The starting design was an antibody Fv directed against a CdiI immunity protein domain-containing protein from Streptomyces. All structures and outcomes described here were computed predictions, and none was tested experimentally. Residues are numbered sequentially along each chain shown, rather than by an antibody scheme.

Target sequence: MARIEHFRNFFRVHLDLERGYENTGELRPTLLSFSDSYVKLIREGFEQIMADDAFGPDEYERLTDIEFPDRETLHTYLRDMYDYLFNGAPEQPMPPGY

Starting design: VH: QVQLVQSGAEVKKPGASVKVSCKASGYTFKVQYINWVRQAPGQGLEWMGWILPGAGLSDYAQKVQGRVTMTADTSTSTAYMDLRSLRSDDTAVYYCAREDLLIFISGMHVWGQGTTVTVSS VL: DIVMTQTPLSLSVTPGQPASISCKSSQSLLWNGHYTYLYWYLQKPGQPPQLLIYEVSNRFSGVPDRFSGSGSGTDFTLKISRVEAEDVGIYYCMQDIGDPYTFGQGTKVEIK

Co-folded model of the target and the binder:
């Protein structure tokens, strides 16, 4: 399996339109049930894409089938998701149109 | 700009071990896979395995499984490849190659200069 | 192992003329209907390999637009629209969906 698939697969399986939002609040416990090394890998991958000005709605839609109207809206959502997953924020954020 | 600088050439006898180092310099804040690829004289490229420093994940090509150990020291930004029970057909140039996960670009885009390992009786 | 077969193994080109290299894999490189993990590397004389093309057709940063990749499934092509002196070296296709990751046998490109 290509190494980039470790990151792509998380988004494809857990953050896609069908799976990521059917049971809000379950995503953080699900992620934390994986090994510490996988959790670290996902956390650092989030940090990279949040810092990447070139990562935008087209790239995200390719992974998740979720449309964002612009880069700013996407990066605000990604930051909120990071805080939910890793910084103790109480509620899982929802993408536009959900 | 990331650079990978490898340790110098080694001459070994059959049955010995070799440990090649690969030190990253420059901008290295990102999650990075370090691959090891070798090239026998006049031949093509052969992938040996990868390590993800700090996470304890690794995978080795079956051909070298059991003879190779890949490690990393994140405090010095240095990866290591230890190949044991050397044979004459292990004579090759050994490359380390970094795969960054930045912006979802795949591939090994930063390569060390190579380390020549010669195994002869 | 996924076998990567390149043709031709050697290519001699007049400067400014096009070149084309074929790579065939023993099985599809399409991962789960989403991405095709086929790469092209160039090894210039006396240098380590360098990435040219990732995921079939994407040029890596700094790679001139005279290089283009195409293909799908098991059949892939690297094209150089106008070969220049600095393009001399050995070109390798590579896959990383299988275990082990494998390279083609290489195509040596020379200036005639």

The Fv sat over the target's N-terminus and neighbouring helices. Target R3 formed salt bridges with heavy-chain E99 and light-chain D96, surrounded by heavy-chain Y33 and W50 and light-chain Y101. The light chain also hydrogen-bonded to the backbone of target M1 and A2 and to target E5 and R8, while the third heavy-chain loop lay against the hydrophobic target residues I4, F7, L41, F55 and L63. Each step was built on, and compared with, the best design so far, termed the reference.

Following heavy-chain A55F/L101V/S106L and light-chain E55D in step 1, the target was predicted to be bound far worse than by the reference. Heavy-chain A55 had grazed target S37, heavy-chain L101 had rested on target I4, F7 and L41, and heavy-chain S106 had touched target I4. Light-chain E55 had formed a salt bridge with target R8. The variant could not be placed reliably. Enlarging two side chains while shortening two others may have spoiled the fit, but this step could not separate their effects.

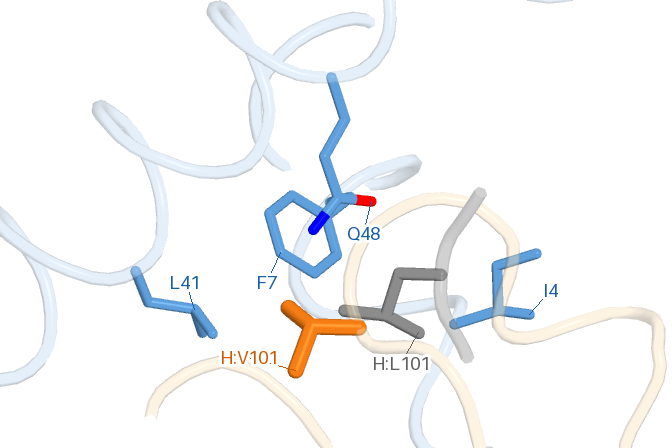
Heavy-chain L101V laid onto the reference pose, with the old side chain in gray, the new one in orange and target I4, F7, L41 and Q48 in blue. In every panel, a dashed line is a polar contact in that particular model; the text counts only contacts that most of the models share.

In step 2, predicted engagement of the target by the heavy-chain V31Y/Y33W variant remained about the same. Heavy-chain Y31 kept the valine's contact with target E44, reached target Q48 and hydrogen-bonded to target E47. Heavy-chain W33 stayed against target R3 and added target L41, but lacked the tyrosine's hydrogen bond to target H6. Gains and losses may have cancelled, and neither mutation was kept.

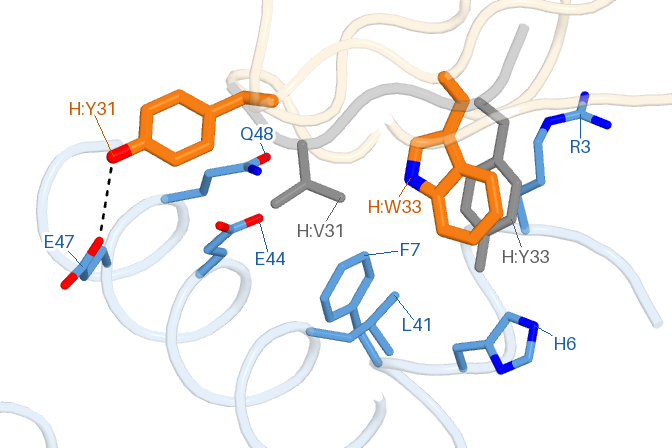
Heavy-chain V31Y/Y33W with target R3, H6, L41, E44, E47 and Q48.

Once heavy-chain N35L and light-chain Y35N/Y39F/D96T were introduced in step 3, the Fv was expected to bind much more loosely. Light-chain D96 had paired with target R3 and held the backbone of target A2, and light-chain Y35 had lain against target R8, R62 and L63. The other two positions had made little or no steady contact. No dependable pose emerged. Losing a charge partner and a broad aromatic surface was a plausible cause, although neither was isolated.

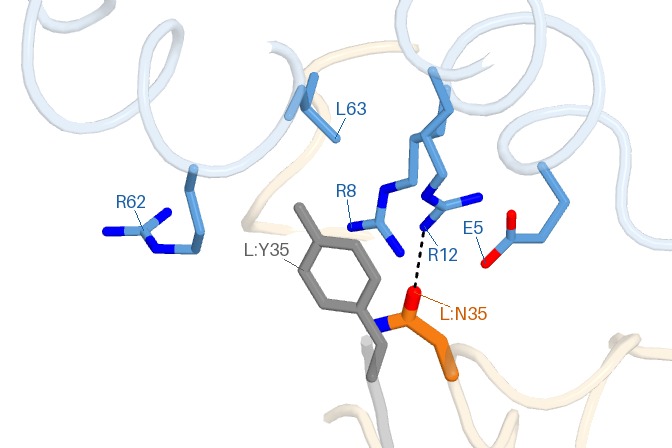
Light-chain Y35N beside target R8, R12, R62 and L63.

After light-chain Y35F/Y101R in step 4, modelled binding was worse than for the reference. The first mutation removed only a hydroxyl from the ring beside target R8, R62 and L63. The second replaced a tyrosine that had both flanked and hydrogen-bonded to target R3. Placing one arginine beside another could have caused repulsion, but the variant's position was uncertain and either mutation may have contributed.

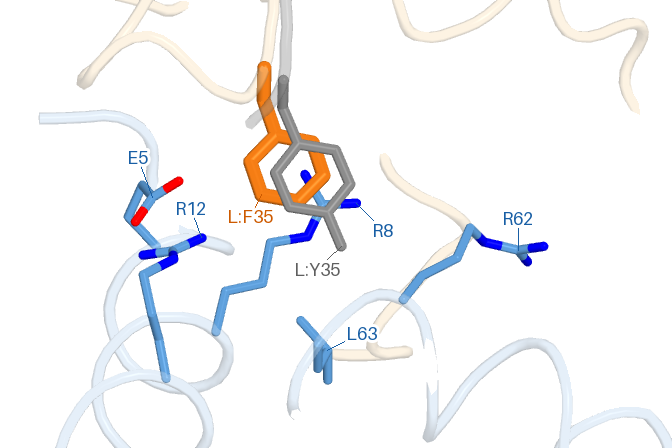
Light-chain Y35F near target R8, R12, R62 and L63.

In step 5, computed engagement by the variant with heavy-chain L102S and light-chain I97V strengthened, and it became the reference. Heavy-chain L102 had only brushed target Q48, and the serine made similarly faint contact with target I4, F7 and Q48. Light-chain V97 preserved the backbone hydrogen bond to target M1. These contacts did not explain the gain.

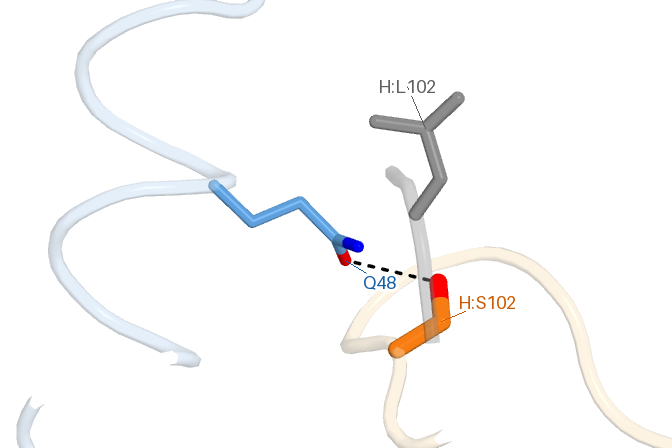
Heavy-chain L102S next to target Q48.

With light-chain Y37D in step 6, the Fv was predicted to bind far more loosely. The tyrosine had covered target A2, I4 and E5 and hydrogen-bonded to target E5 and R8, whereas the variant had no reliable placement. Aspartate probably could not span that surface, and it would have brought a negative charge near target E5. Because the mutation was made alone, the loss could be assigned to this position.

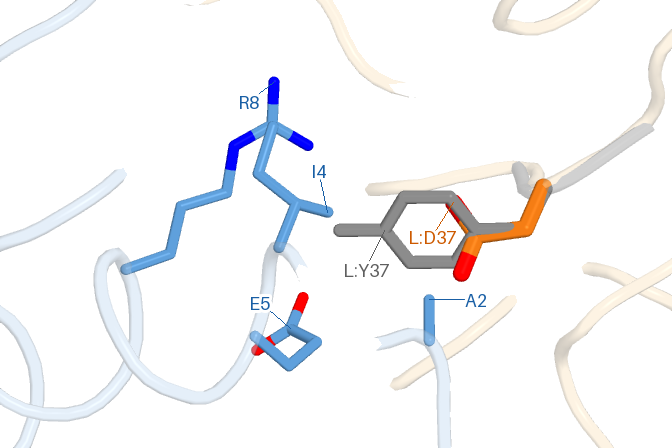
Light-chain Y37D laid onto the reference pose, with target A2, I4, E5 and R8.

Following heavy-chain L101Q/F104M and light-chain H34T/Y39F in step 7, the target was expected to be bound about as well as by the reference. Heavy-chain Q101 kept a backbone hydrogen bond to target Q48 but gave up the leucine's packing against target F7, L41 and G45. Heavy-chain M104 met target F7, I49 and F55, where phenylalanine had met F55 and E59. Light-chain T34 turned a marginal contact with target R12 into a hydrogen bond and added a backbone bond to target R62, while light-chain F39 lost a faint contact with target A2. Heavy-chain N35 also gained a hydrogen bond to target R3. The exchanges appeared to balance, and the reference was retained.

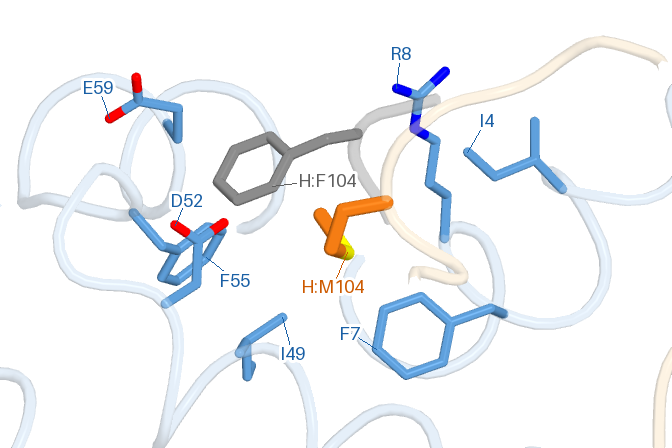
Heavy-chain F104M among target F7, I49, F55 and E59.

In step 8, modelled engagement by the light-chain W31Q/Y37K variant waned sharply. Both aromatic residues had lain against target E5 and hydrogen-bonded to it. The tryptophan had also covered target M1, and the tyrosine had contacted target A2, I4 and R8. No trustworthy pose was obtained. Together with step 6, this suggested that neither charge could replace the ring at light-chain position 37, although loss of the tryptophan may have shared the blame.

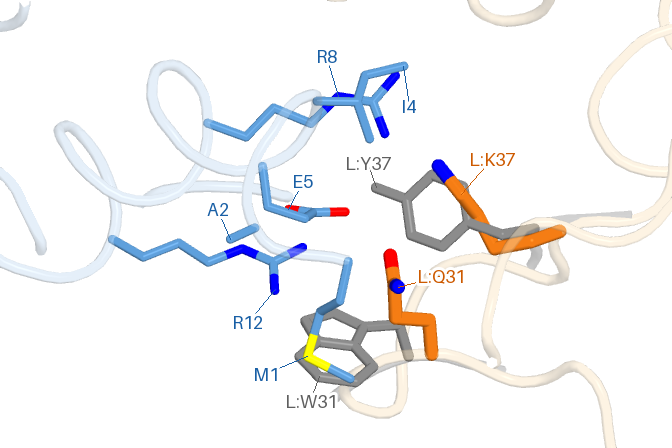
Light-chain W31Q/Y37K with target M1, A2, I4, E5 and R8.

Once heavy-chain F104T was made in step 9, the Fv was predicted to bind more tightly, and the mutation was carried forward. Phenylalanine had rested on target F55 and E59. Threonine stayed against target F55 and made a backbone hydrogen bond to target R8, while heavy-chain S102 gained one to target Q48. A large ring was evidently unnecessary here, and the smaller residue may have let the loop settle more closely.

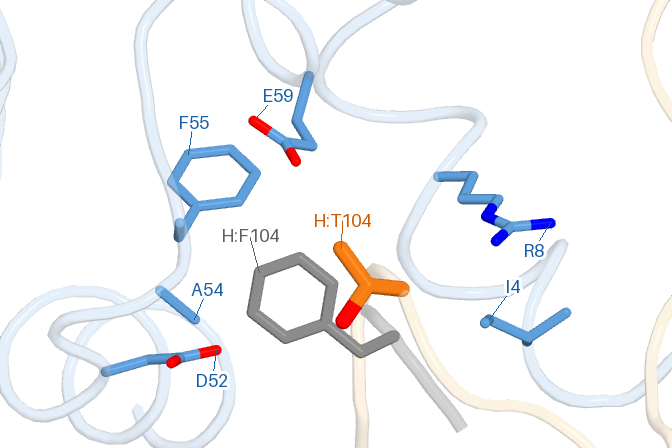
Heavy-chain F104T beside target R8, F55 and E59.

After heavy-chain G54S/I103L and light-chain H34D/V97I in step 10, computed binding was better than for the reference, and all four mutations were kept. Heavy-chain S54 hydrogen-bonded to target E44, where glycine had made no steady contact. Light-chain D34 formed salt bridges with target R12 and R62, replacing the histidine's packing and backbone hydrogen bond. Heavy-chain L103 occupied the same site as the isoleucine, among target F7, R8, F11, I49, F55 and L63, and the restored light-chain I97 still held the backbone of target M1.

Elsewhere, heavy-chain L52 and A55 closed onto target L41 and heavy-chain Y33 bonded to the backbone of target R3, while the backbone bonds gained in step 9 were lost. An acid between two arginines and a hydroxyl beside a glutamate offered plausible explanations for the improvement, but no single mutation could be credited.

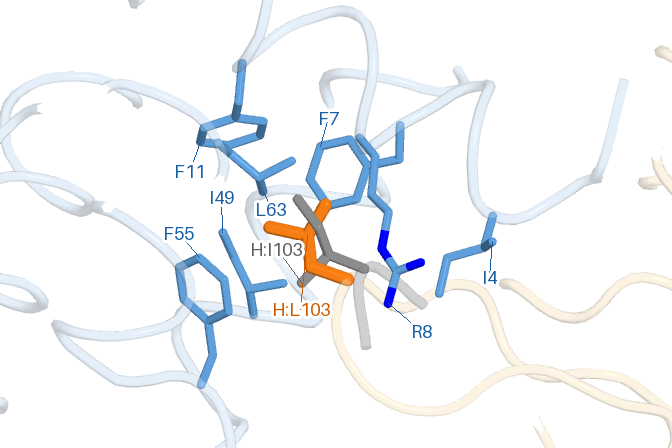
Heavy-chain I103L among target F7, R8, F11, I49, F55 and L63.

In step 11, predicted engagement by the light-chain E55D variant weakened. Glutamate had formed a salt bridge with target R8, whereas aspartate paired with target R62 instead. The charge was unchanged, so reach probably mattered: a side chain one methylene shorter appeared unable to hold the original partner, and the new pairing did not compensate.

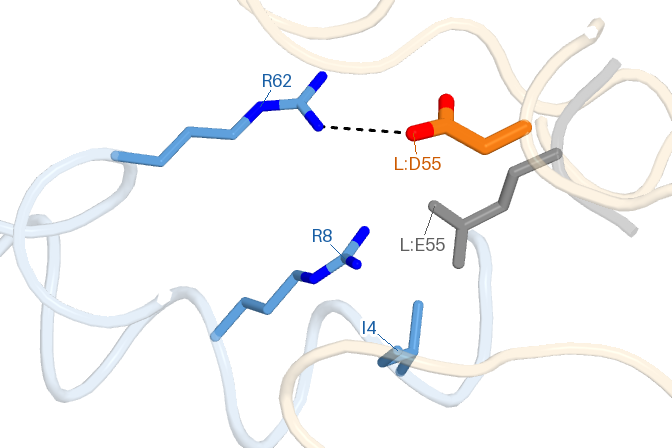
Light-chain E55D with target I4, R8 and R62.

With heavy-chain V31N in step 12, the Fv was expected to bind much as before, and valine was retained. Asparagine kept the contact with target E44 and added packing and a hydrogen bond to target Q48. Heavy-chain L101 lost its own backbone bond to that residue, and heavy-chain A55 gained packing against target S37. As in step 2, extra contacts from this position brought no net benefit.

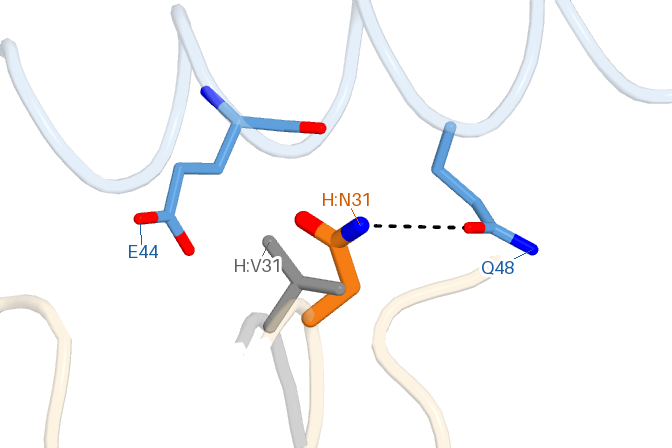
Heavy-chain V31N next to target E44 and Q48.

Following heavy-chain L101V in step 13, the target was predicted to be bound about as well as by the reference, which stayed in place. Valine kept the contact with target F7 and the backbone bond to target Q48, but no longer reached target L41, E44 or G45. Those outer contacts seemed dispensable, which suggested that this mutation alone was unlikely to explain the large loss in step 1, although the background differed.

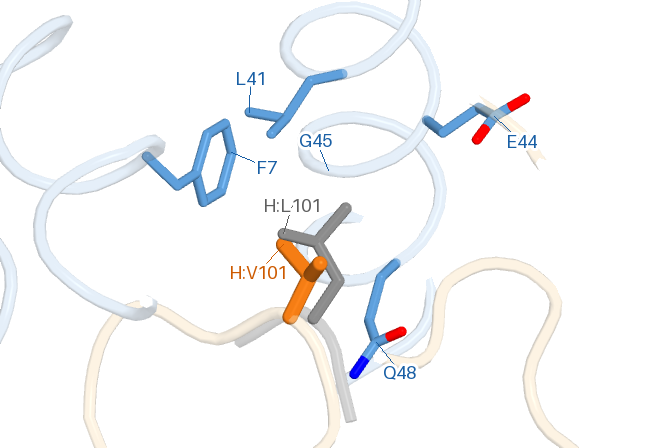
Heavy-chain L101V with target F7, L41, E44, G45 and Q48.

In step 14, computed engagement by the variant with heavy-chain V31I/Y33F and light-chain W31Y/I97L declined. Heavy-chain F33 remained against target R3 but, lacking a hydroxyl, lost the hydrogen bonds to target R3 and H6, along with packing against the latter. Light-chain Y31 still touched target E5 but lost the tryptophan's hydrogen bond to it and the contact with target M1. Heavy-chain I31 and light-chain L97 preserved the earlier contacts, making the two aromatic mutations the likelier causes.

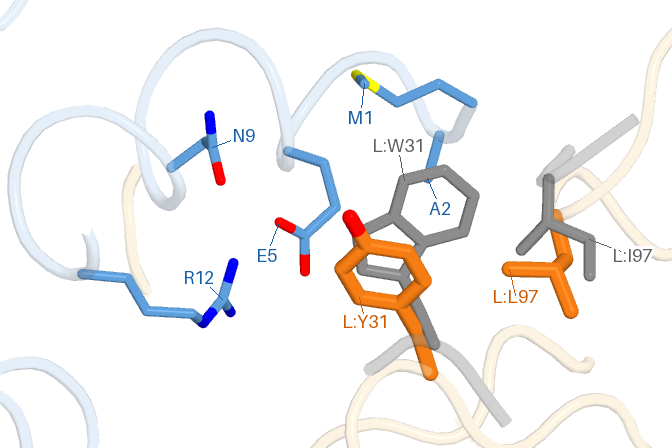
Light-chain W31Y/I97L near target M1, A2 and E5.

Once heavy-chain L101I was introduced in step 15, the Fv was modelled as binding about as before, and the mutation was not kept. Of the leucine's contacts, isoleucine retained only target F7. Heavy-chain A55 shifted its packing from target L41 to S37, and heavy-chain Y33 lost its bond to the backbone of target R3. Heavy-chain position 101 again appeared tolerant of side-chain shape.

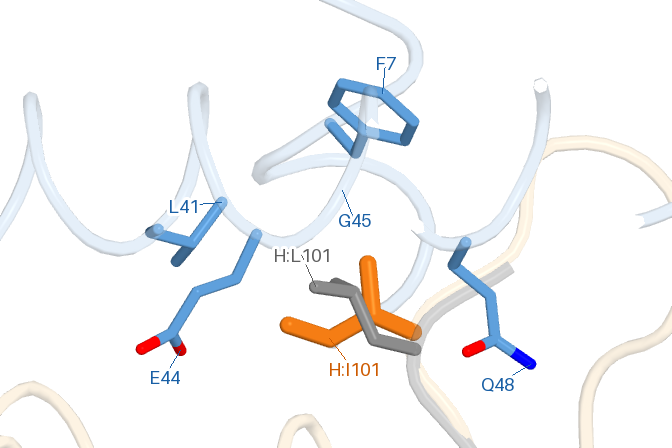
Heavy-chain L101I beside target F7, L41, E44, G45 and Q48.

After heavy-chain L52R in step 16, predicted binding was far worse than for the reference. The leucine had made a hydrophobic contact with target L41, and the variant could not be positioned with confidence. A long, charged side chain was probably hard to accommodate against that nonpolar surface.

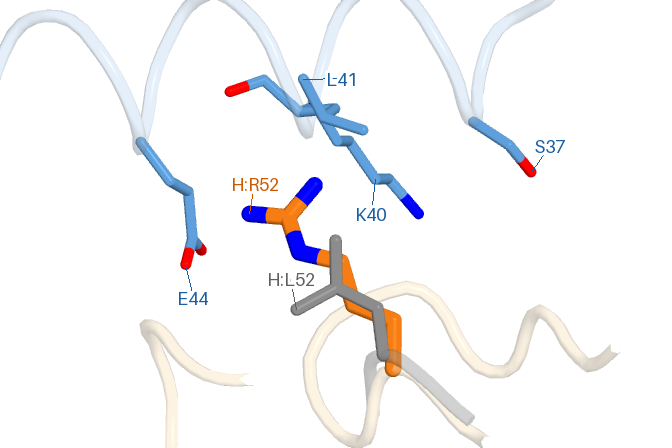
Heavy-chain L52R laid onto the reference pose, with target S37, K40, L41 and E44.

The best design overall was the reference set in step 10. It differed from the start by heavy-chain G54S/L102S/I103L/F104T and light-chain H34D. Its predicted binding was far better than that of the starting design, and its interface was modelled with moderate confidence.

Final design: VH: QVQLVQSGAEVKKPGASVKVSCKASGYTFKVQYINWVRQAPGQGLEWMGWILPSAGLSDYAQKVQGRVTMTADTSTSTAYMDLRSLRSDDTAVYYCAREDLSLTISGMHVWGQGTTVTVSS VL: DIVMTQTPLSLSVTPGQPASISCKSSQSLLWNGDYTYLYWYLQKPGQPPQLLIYEVSNRFSGVPDRFSGSGSGTDFTLKISRVEAEDVGIYYCMQDIGDPYTFGQGTKVEIK

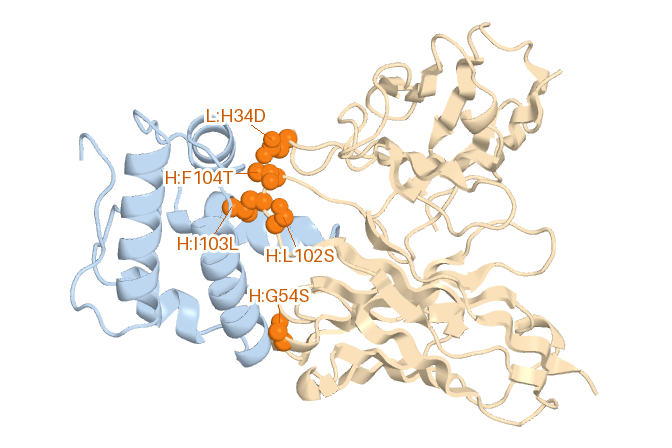
The final complex, with the target in pale blue, the Fv in pale orange and the side chains that differ from the start as orange spheres.

Overall, the predictions favored acids facing the target's arginines: heavy-chain E99 and light-chain D96 at target R3, a full-length glutamate at light-chain position 55 for target R8, and light-chain D34 between target R12 and R62. Around the target's N-terminus they favored aromatic residues that could also hydrogen-bond, most clearly light-chain Y37 and, on evidence from combined mutations, light-chain W31 and Y101 and heavy-chain Y33. Nonpolar surfaces were covered by heavy-chain L103 at the patch around target F7 and F55, heavy-chain L52 at target L41, and light-chain Y35 at target L63. Small polar residues were favored at heavy-chain position 104 and, less certainly, 102 and 54, while heavy-chain positions 31 and 101 accepted several side chains. The predictions argued against placing a charge at light-chain position 37 or heavy-chain position 52, shortening light-chain E55, or stripping hydrogen-bonding groups from the rings around target R3 and E5.